User: The target is UPF0235 protein DMG05_04450, from an Acidobacteriota bacterium.
Target sequence: MSARVLTKPQGLSISVKVVPGASKTVIVGFEGDFVKIRLAAPPVDGKANRELIDYISKLLSVPKSKVHIQSGLTSKRKVILIENDDGTKLREILSSFESTEPVKRS
Starting antibody Fv (VH and VL), numbered sequentially along each chain: VH: EVQLLESGGGLVQPGGSLRLSCAASGFTFSKYRMSWVRQAPGKGLELVSDISKLENKYATYYSDSVKDRFTISRDDSKNTLYLQMNSLRAEDTAVYYCTVNWHWALYYWGQGTLVTVSS VL: DIQLTQSPSSLSASVGDRVTITCRASQSVDFAGIDFLHWYQQKPGKAPKLLIYRASNLASGVPSRFSGSGSGTDFTLTISSLQPEDFATYYCQHHALSSSTFGGGTKVEIK

The two are predicted to dock like this:
């Protein structure tokens, strides 16, 4: 597993790069060791952070109370901790965002 | 060109077993999630099972209608997808299609193999 | 469980007609900010063929007269100028992670 997603004793760690102020919250791909996410929220008064927590909670079907911004509260580059998660669902979801189309490879 | 060739269909009695195979070529088989889809005669489509890639530990999905009776597997060294079907029932009668997933769309389809479960 | 209702169940049209087919979901098909709603064409005795993935993306090799639109629960497949090879049955599908449901199909027949 790449450094973007790490299993730790306390849970699952995800390195993300956020782009606030978008029209829709969505994973848009990868940038190095970061999952790049556009957020439908302005970067003010914690709104972007709340939107990010909401998105991750819904994406993984886990309670918001188990989703923490462990570092980067005021930064575009953040580390998210999800308590007691083995990363199986996240890995399957992230693999579906690969851009390579089969037709163009034959 | 991409090709998916299903085999192993046929006539079987209720309670019997069959193993379907799908030989794949023309794309990098190991890079894609694979699925089985079935279509009963004159009916619509049903996703039977999915299997993911090695990097996702070959995670599997089964529809409720086949759970605990069917087993999906893949052999990336042989570019082959399998479906082991046990405890077959009349309602399993269908054409079974091998498919390649991309973005969870069923991007390429084989020609299908007919399974008939009848006394 | 998401249920998909296609309308109409069948239609008759002439070559050159603009054809629209709808697919309505019992609940939103949005997952992770993406509408995972796909469209397939199936001719008698043949396997289905992907036309549109994720609501509006044209699959490789599919003619540009096909387009998809909609979001959330309401989706449309449009054929801008029907050709003789377009007479077929069309299916919508919701498929994201372990969730998959097909619509009942829409048969497009020659008038």
Structures and outcomes here are computed, not measured: a change in binding means a change in how favourably a structure-prediction model rates the variant's interface. The first mutant carries light-chain A32→L + G33→F, side by side in CDR-L1. Does this pair undermine what the template already does well against the target?

Reply: Yes, it is predicted to undermine it, and by a large margin. In the template, the backbone of light-chain A32 hydrogen-bonds to target Y55, and the backbone of light-chain G33 to target K24. The model places neither new residue reliably, so the fate of those bonds is unclear. A plausible reason is that two much bulkier side chains crowd a stretch of loop that works through its backbone. The starting design remains the template.

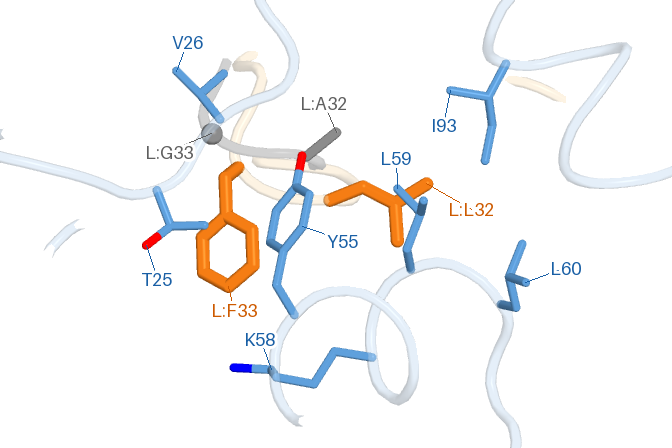
Light-chain A32→L + G33→F, with the old side chains in gray, the new ones in orange and target residues including Y55, L59 and I93 in blue. Each close-up shows one of several predicted models, with close polar atoms joined by dashes; the discussion ignores those that don't recur across predictions.

User: Next, heavy-chain R33→H (CDR-H1) + K53→R (CDR-H2), with light-chain S60→N (CDR-L2). Is this mutant predicted to be the better binder?

Reply: No, it is predicted to be much worse. Heavy-chain R33 forms a salt bridge with target E92, whereas heavy-chain K53 only grazes S95 and E98, and light-chain S60 only grazes E101. No dependable placement emerges for the new residues. Histidine is smaller than arginine and often uncharged, so it is probably a weaker partner for E92, though the three substitutions can't be separated. The template is unchanged.

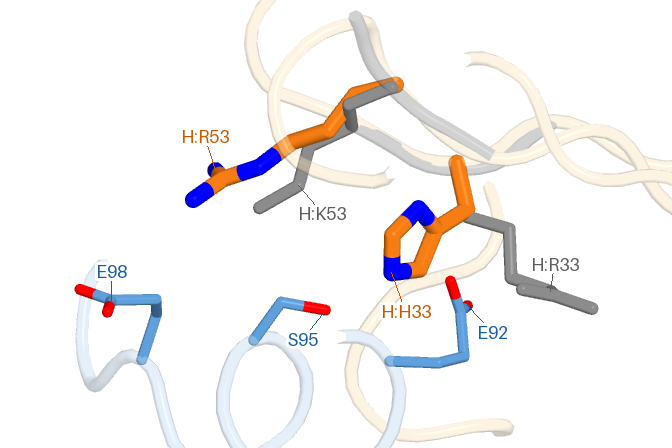
Heavy-chain K53→R + R33→H, laid onto the earlier design's pose, near target E92, S95 and E98.

User: Now heavy-chain Y32→H in CDR-H1 + light-chain L97→V in CDR-L3. Is this mutant predicted to bind the target less well than the template?

Reply: Yes, the prediction is much weaker binding. In the template, heavy-chain Y32 lies against target P102, and light-chain L97 against the E92 side chain. The mutant's own contacts can't be read with any confidence. Both replacements are smaller, and histidine is also more polar than tyrosine, so poorer packing is a reasonable inference. Which substitution matters more stays open, and neither is kept.

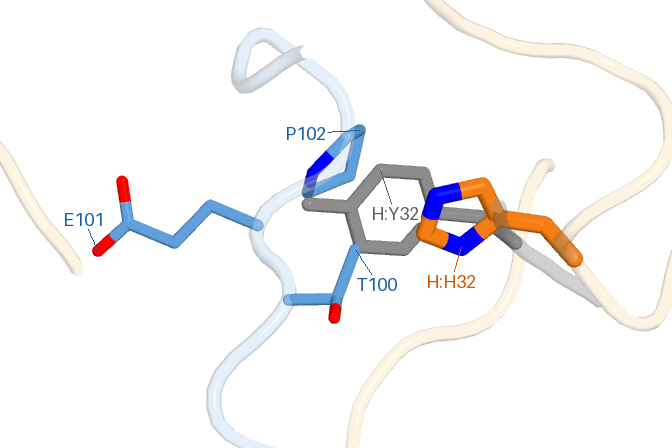
Heavy-chain Y32→H beside target T100, E101 and P102.

User: Consider heavy-chain R33→F (CDR-H1) + Y108→P (CDR-H3), with light-chain G33→A (CDR-L1). Is this mutant a gain or a loss for binding?

Reply: Seemingly a loss, and a large one by prediction. Three template interactions are at stake: the salt bridge from heavy-chain R33 to target E92, the packing of heavy-chain Y108 on P102 along with its hydrogen bond to the backbone of V103, and the backbone hydrogen bond from light-chain G33 to K24. The mutant's interface is not resolved well enough to show what survives. Phenylalanine, however, has no charge to offer E92, and proline has no aromatic ring to lay on P102. The template stands.

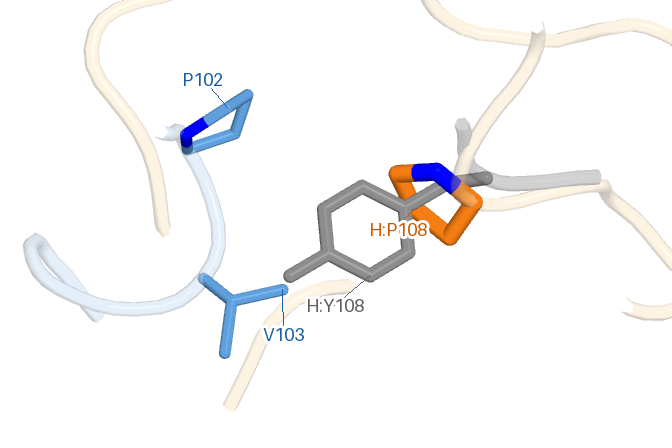
Heavy-chain Y108→P, laid onto the earlier design's pose, near target P102 and V103.

User: How does heavy-chain Y32→K + S52→Y + Y108→L look for binding? These fall in CDR-H1, CDR-H2 and CDR-H3.

Reply: Poor; predicted binding deteriorates badly. Heavy-chain Y32 and Y108 both pack on target P102 in the template, and Y108 also hydrogen-bonds to the backbone of V103. Heavy-chain S52 is a small residue that hydrogen-bonds to E92. The model is unsure where any of the replacements go. Losing two aromatic rings near P102 is a likely contributor, but the bulkier tyrosine at 52 could matter too. None of the three is adopted.

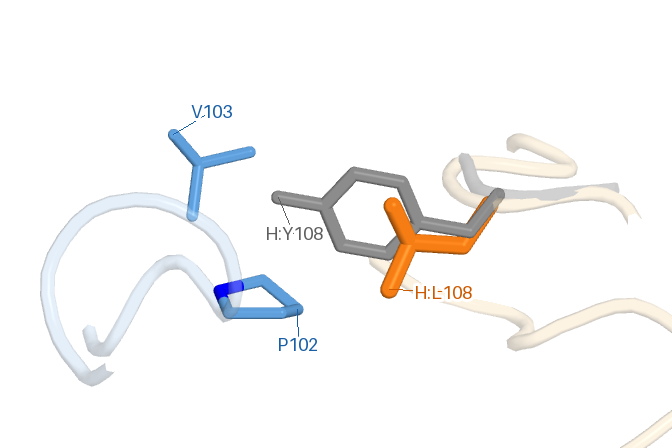
Heavy-chain Y108→L, laid onto the earlier design's pose, near target P102 and V103.

User: State how heavy-chain W102→Y (CDR-H3) + light-chain L97→P (CDR-L3) alters the interaction between the binder and the target.

Reply: The interaction is greatly diminished, according to the prediction. Heavy-chain W102 covers target T100, E101 and P102, and its side chain hydrogen-bonds to the backbone of T100. Light-chain L97 packs on E92. Neither replacement is placed with confidence. Tyrosine is still aromatic but smaller than tryptophan, so it may cover less of this surface; the proline is an equally possible culprit. The template carries on as before.

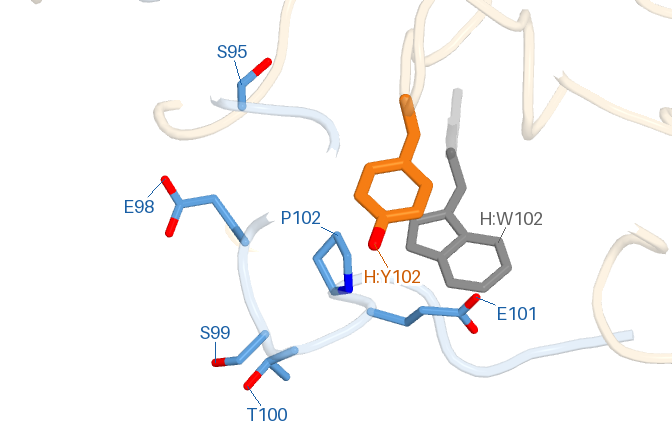
Heavy-chain W102→Y near target residues including E98, T100, E101 and P102.

User: The next mutant has heavy-chain G26→L + Y32→T, both in CDR-H1, and light-chain G33→A in CDR-L1. Does it undermine what the template does well?

Reply: Yes, the prediction is that it does so severely. Heavy-chain G26 has no lasting contact with the target, but heavy-chain Y32 packs on P102, and the backbone of light-chain G33 hydrogen-bonds to K24. The mutant's pose is too uncertain to trace these contacts. Threonine is small and has no ring, so weaker packing on P102 is the simplest inference. The trio is set aside.

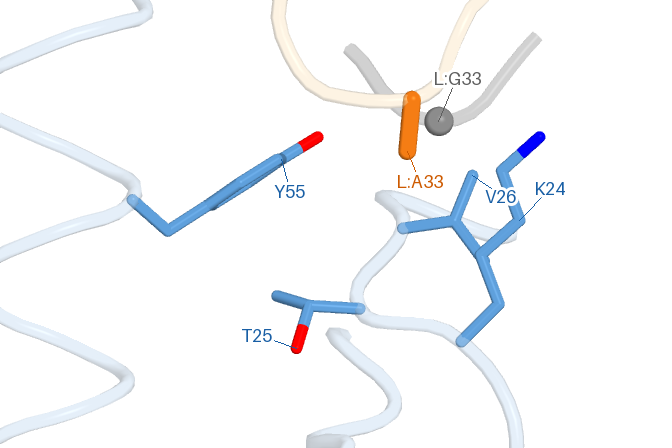
Light-chain G33→A near target K24, T25, V26 and Y55.

User: Three light-chain substitutions follow: F31→A + D35→W in CDR-L1 and S60→H in CDR-L2. Is this mutant predicted to be the better binder?

Reply: No, far worse is the prediction. Light-chain F31 packs on target L59 and I93, a greasy patch. D35 makes only slight contact with K24, and S60 with E101. The model gives no trustworthy position for the new side chains. Alanine is much smaller than phenylalanine and probably leaves the L59 and I93 patch poorly covered, although the other two changes may share the blame. The template holds.

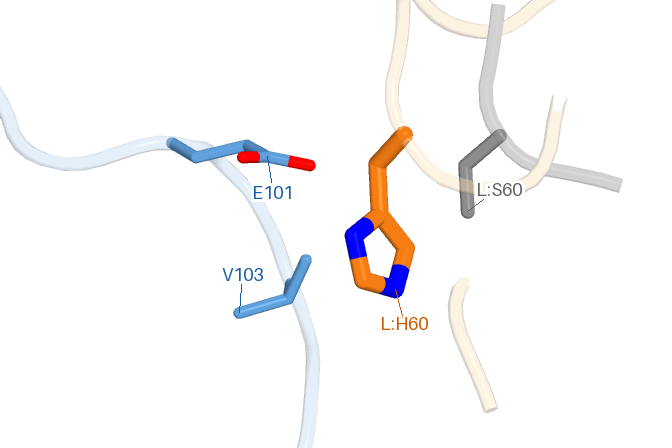
Light-chain S60→H near target E101 and V103.

User: Is heavy-chain Y32→L (CDR-H1) + N56→D (CDR-H2) + Y108→I (CDR-H3) predicted to bind less well than the template?

Reply: Yes, and the predicted drop is large. Heavy-chain N56 both hydrogen-bonds to and packs on target E92, while heavy-chain Y32 and Y108 pack on P102. The new contacts remain unresolved. Aspartate would bring a negative charge towards the negative E92, which is expected to repel, and two aromatic rings are lost in the same mutant. The effects can't be told apart, and the template is retained.

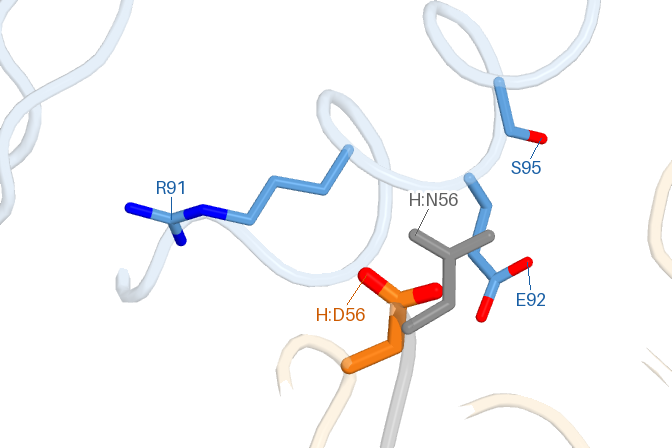
Heavy-chain N56→D near target R91, E92 and S95.

User: Now heavy-chain Y32→F + R33→K, neighbours in CDR-H1. A gain or a loss for binding?

Reply: Seemingly a gain: predicted binding improves. Heavy-chain F32 packs on target P102, as Y32 did, and now on E101 too. Heavy-chain K33 keeps the salt bridge with E92 that R33 made. The likely reading is that phenylalanine preserves the ring and lysine preserves the positive charge. The two were changed together, so the improvement belongs to the pair. Both are carried forward, and this mutant becomes the template.

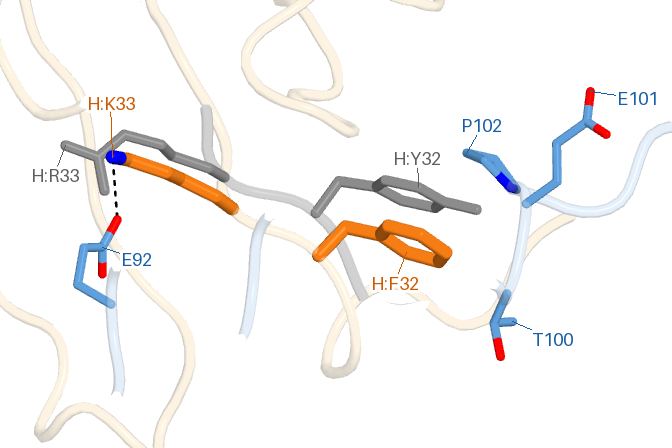
Heavy-chain Y32→F + R33→K near target E92, T100, E101 and P102.

User: On that new template, how does heavy-chain Y108→M (CDR-H3) + light-chain R54→T (CDR-L2) look for binding?

Reply: Poor; binding is predicted to deteriorate, plainly though not drastically. Heavy-chain Y108 packs on target P102, but M108 finds no lasting contact. Light-chain R54 hydrogen-bonds to the backbone of S96, and the shorter T54 does not, perhaps because it can't reach. Heavy-chain F32 also loses its packing on E101, and light-chain L97 its packing on I93. Neither substitution is kept.

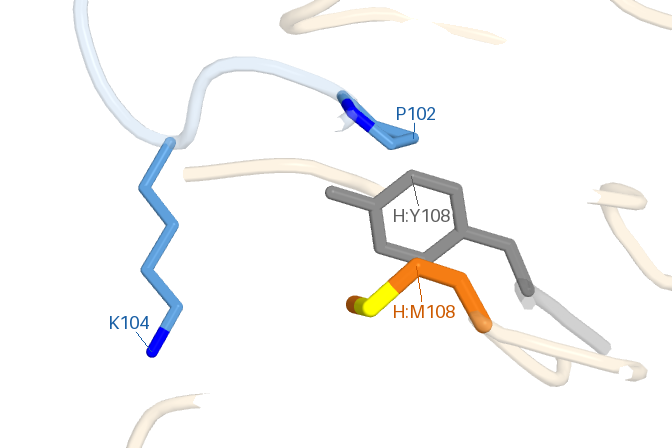
Heavy-chain Y108→M near target P102 and K104.

User: State how heavy-chain G26→N (CDR-H1) + H103→K + Y107→F (both CDR-H3) alters the interaction.

Reply: The interaction is enhanced, by prediction, yet the contacts don't explain why. Heavy-chain H103 gives up a hydrogen bond to the backbone of target S96 and its packing on F97; K103 merely brushes S96 and E98. Heavy-chain Y107 hydrogen-bonds to E101 and packs on E101 and P102, while F107 makes no steady contact. N26 has only light contact with V103 and K104. Elsewhere, light-chain L97 gains packing on K89. A positive lysine near the acidic E98 may help, but that is tentative. All three substitutions enter the template.

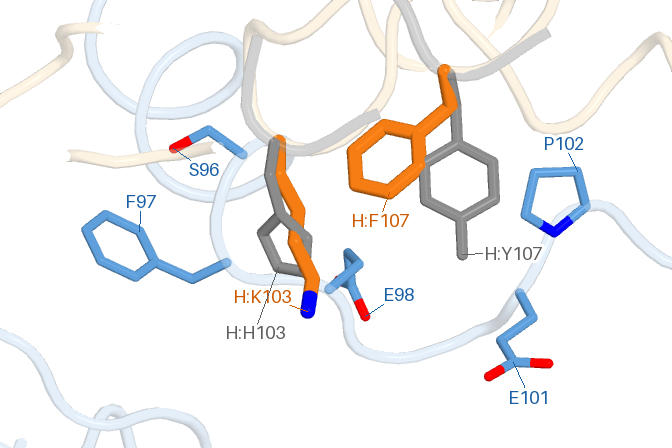
Heavy-chain H103→K + Y107→F near target S96, F97, E98, E101 and P102.

User: Does light-chain F31→N (CDR-L1) + A96→F (CDR-L3) undermine what this template does well?

Reply: Yes, severely, by prediction. Light-chain F31 loses its packing on target L59 and I93 when it becomes the polar N31. Light-chain F96 does pack on I93, where A96 had no steady contact, but the whole pose shifts. Heavy-chain K103 gains packing on S96 and a hydrogen bond to the backbone of E98, while heavy-chain W104 comes away from I93 and S96, and heavy-chain N56 from R91. Asparagine is probably a poor match for a greasy patch, and the new ring nearby doesn't compensate. The template stays put.

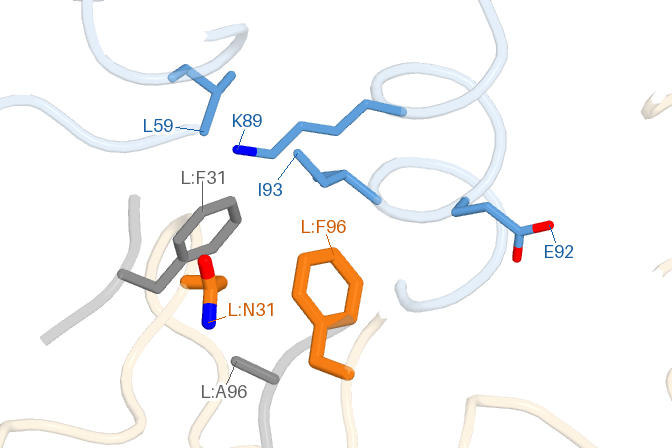
Light-chain F31→N + A96→F near target L59, K89, E92 and I93.

User: Is heavy-chain F27→W + F32→Y (both CDR-H1), with light-chain F31→L (CDR-L1), predicted to be the better binder?

Reply: No, it is predicted to be far worse. Heavy-chain Y32 looks well engaged, packing on target E101 and P102 and hydrogen-bonding to the backbone of T100 and E101. The visible losses are elsewhere: W27 no longer packs on P102 as F27 did, and light-chain L31 drops the contacts with L59 and I93. Leucine is greasy but lacks the ring, which may be why it falls short. The template is unaltered.

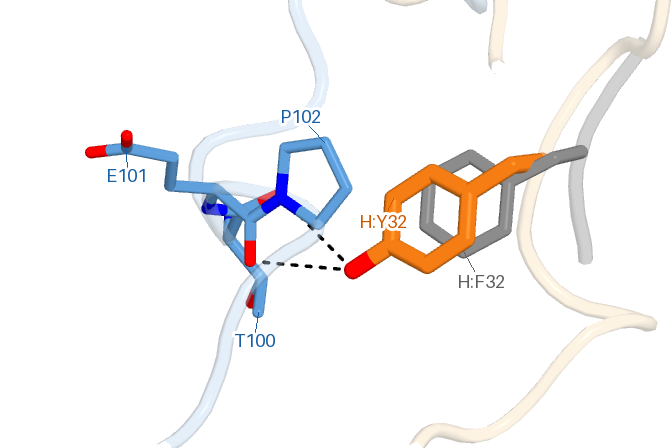
Heavy-chain F32→Y near target T100, E101 and P102.

User: Is heavy-chain N26→F (CDR-H1) + N56→Y (CDR-H2) + W104→H (CDR-H3) predicted to bind less well than the template?

Reply: Yes, far less well, by prediction. Heavy-chain N56 packs on target R91 and E92 and hydrogen-bonds to E92 and S95; heavy-chain W104 packs on I93 and S96; N26 has only marginal contact. The replacements can't be located reliably. Histidine is smaller and more polar than tryptophan, so it likely covers I93 less well, but the other two changes cloud the picture. None is accepted.

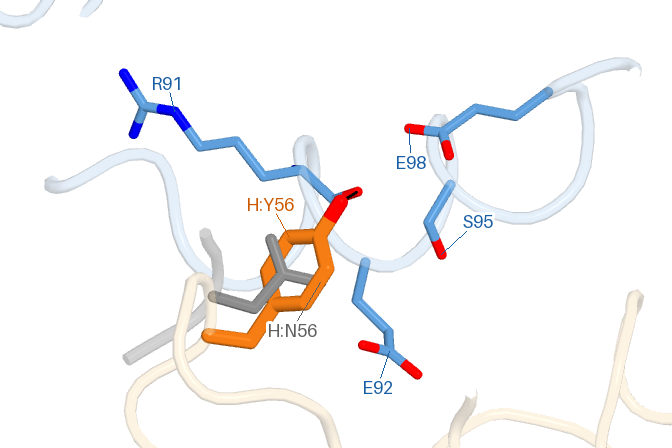
Heavy-chain N56→Y near target R91, E92, S95 and E98.

User: Which design stands as the overall best, and what does this target want from a binder?

Reply: The best is the template holding heavy-chain G26→N, Y32→F, R33→K, H103→K and Y107→F. It is predicted to bind far better than the start, with moderate confidence in its interface.
Final design: VH: EVQLLESGGGLVQPGGSLRLSCAASNFTFSKFKMSWVRQAPGKGLELVSDISKLENKYATYYSDSVKDRFTISRDDSKNTLYLQMNSLRAEDTAVYYCTVNWKWALFYWGQGTLVTVSS VL: DIQLTQSPSSLSASVGDRVTITCRASQSVDFAGIDFLHWYQQKPGKAPKLLIYRASNLASGVPSRFSGSGSGTDFTLTISSLQPEDFATYYCQHHALSSSTFGGGTKVEIK

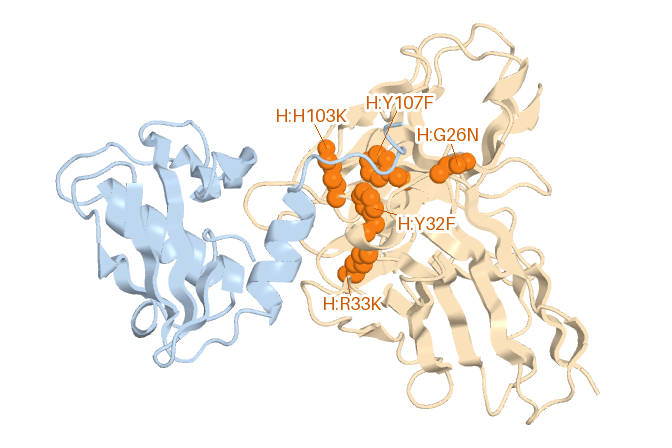
The whole final complex, with the target in pale blue, the binder in pale orange and the side chains that differ from the start as orange spheres.

The predictions favor aromatic residues around target P102: heavy-chain F27, F32, W102 and Y108. At 32, tyrosine also makes good contacts, while histidine, lysine, threonine and leucine appear only in losing mutants, as do proline, leucine, isoleucine and methionine at 108. Near target E92, they favor a positive residue at heavy-chain 33, with the small, polar S52 and N56 beside it; avoid adding negative charge there.

For the greasy patch of L59 and I93, keep light-chain F31, with heavy-chain W104 also on I93. Alanine, asparagine and leucine at 31 all coincide with large predicted losses. Leave light-chain A32 and G33 small, since their backbones bond to Y55 and K24, and keep light-chain R54 for S96 and L97 for K89 and I93. Heavy-chain 103 and 107 seem freer to change. Most substitutions were tested in combination, so these are leanings, not proofs.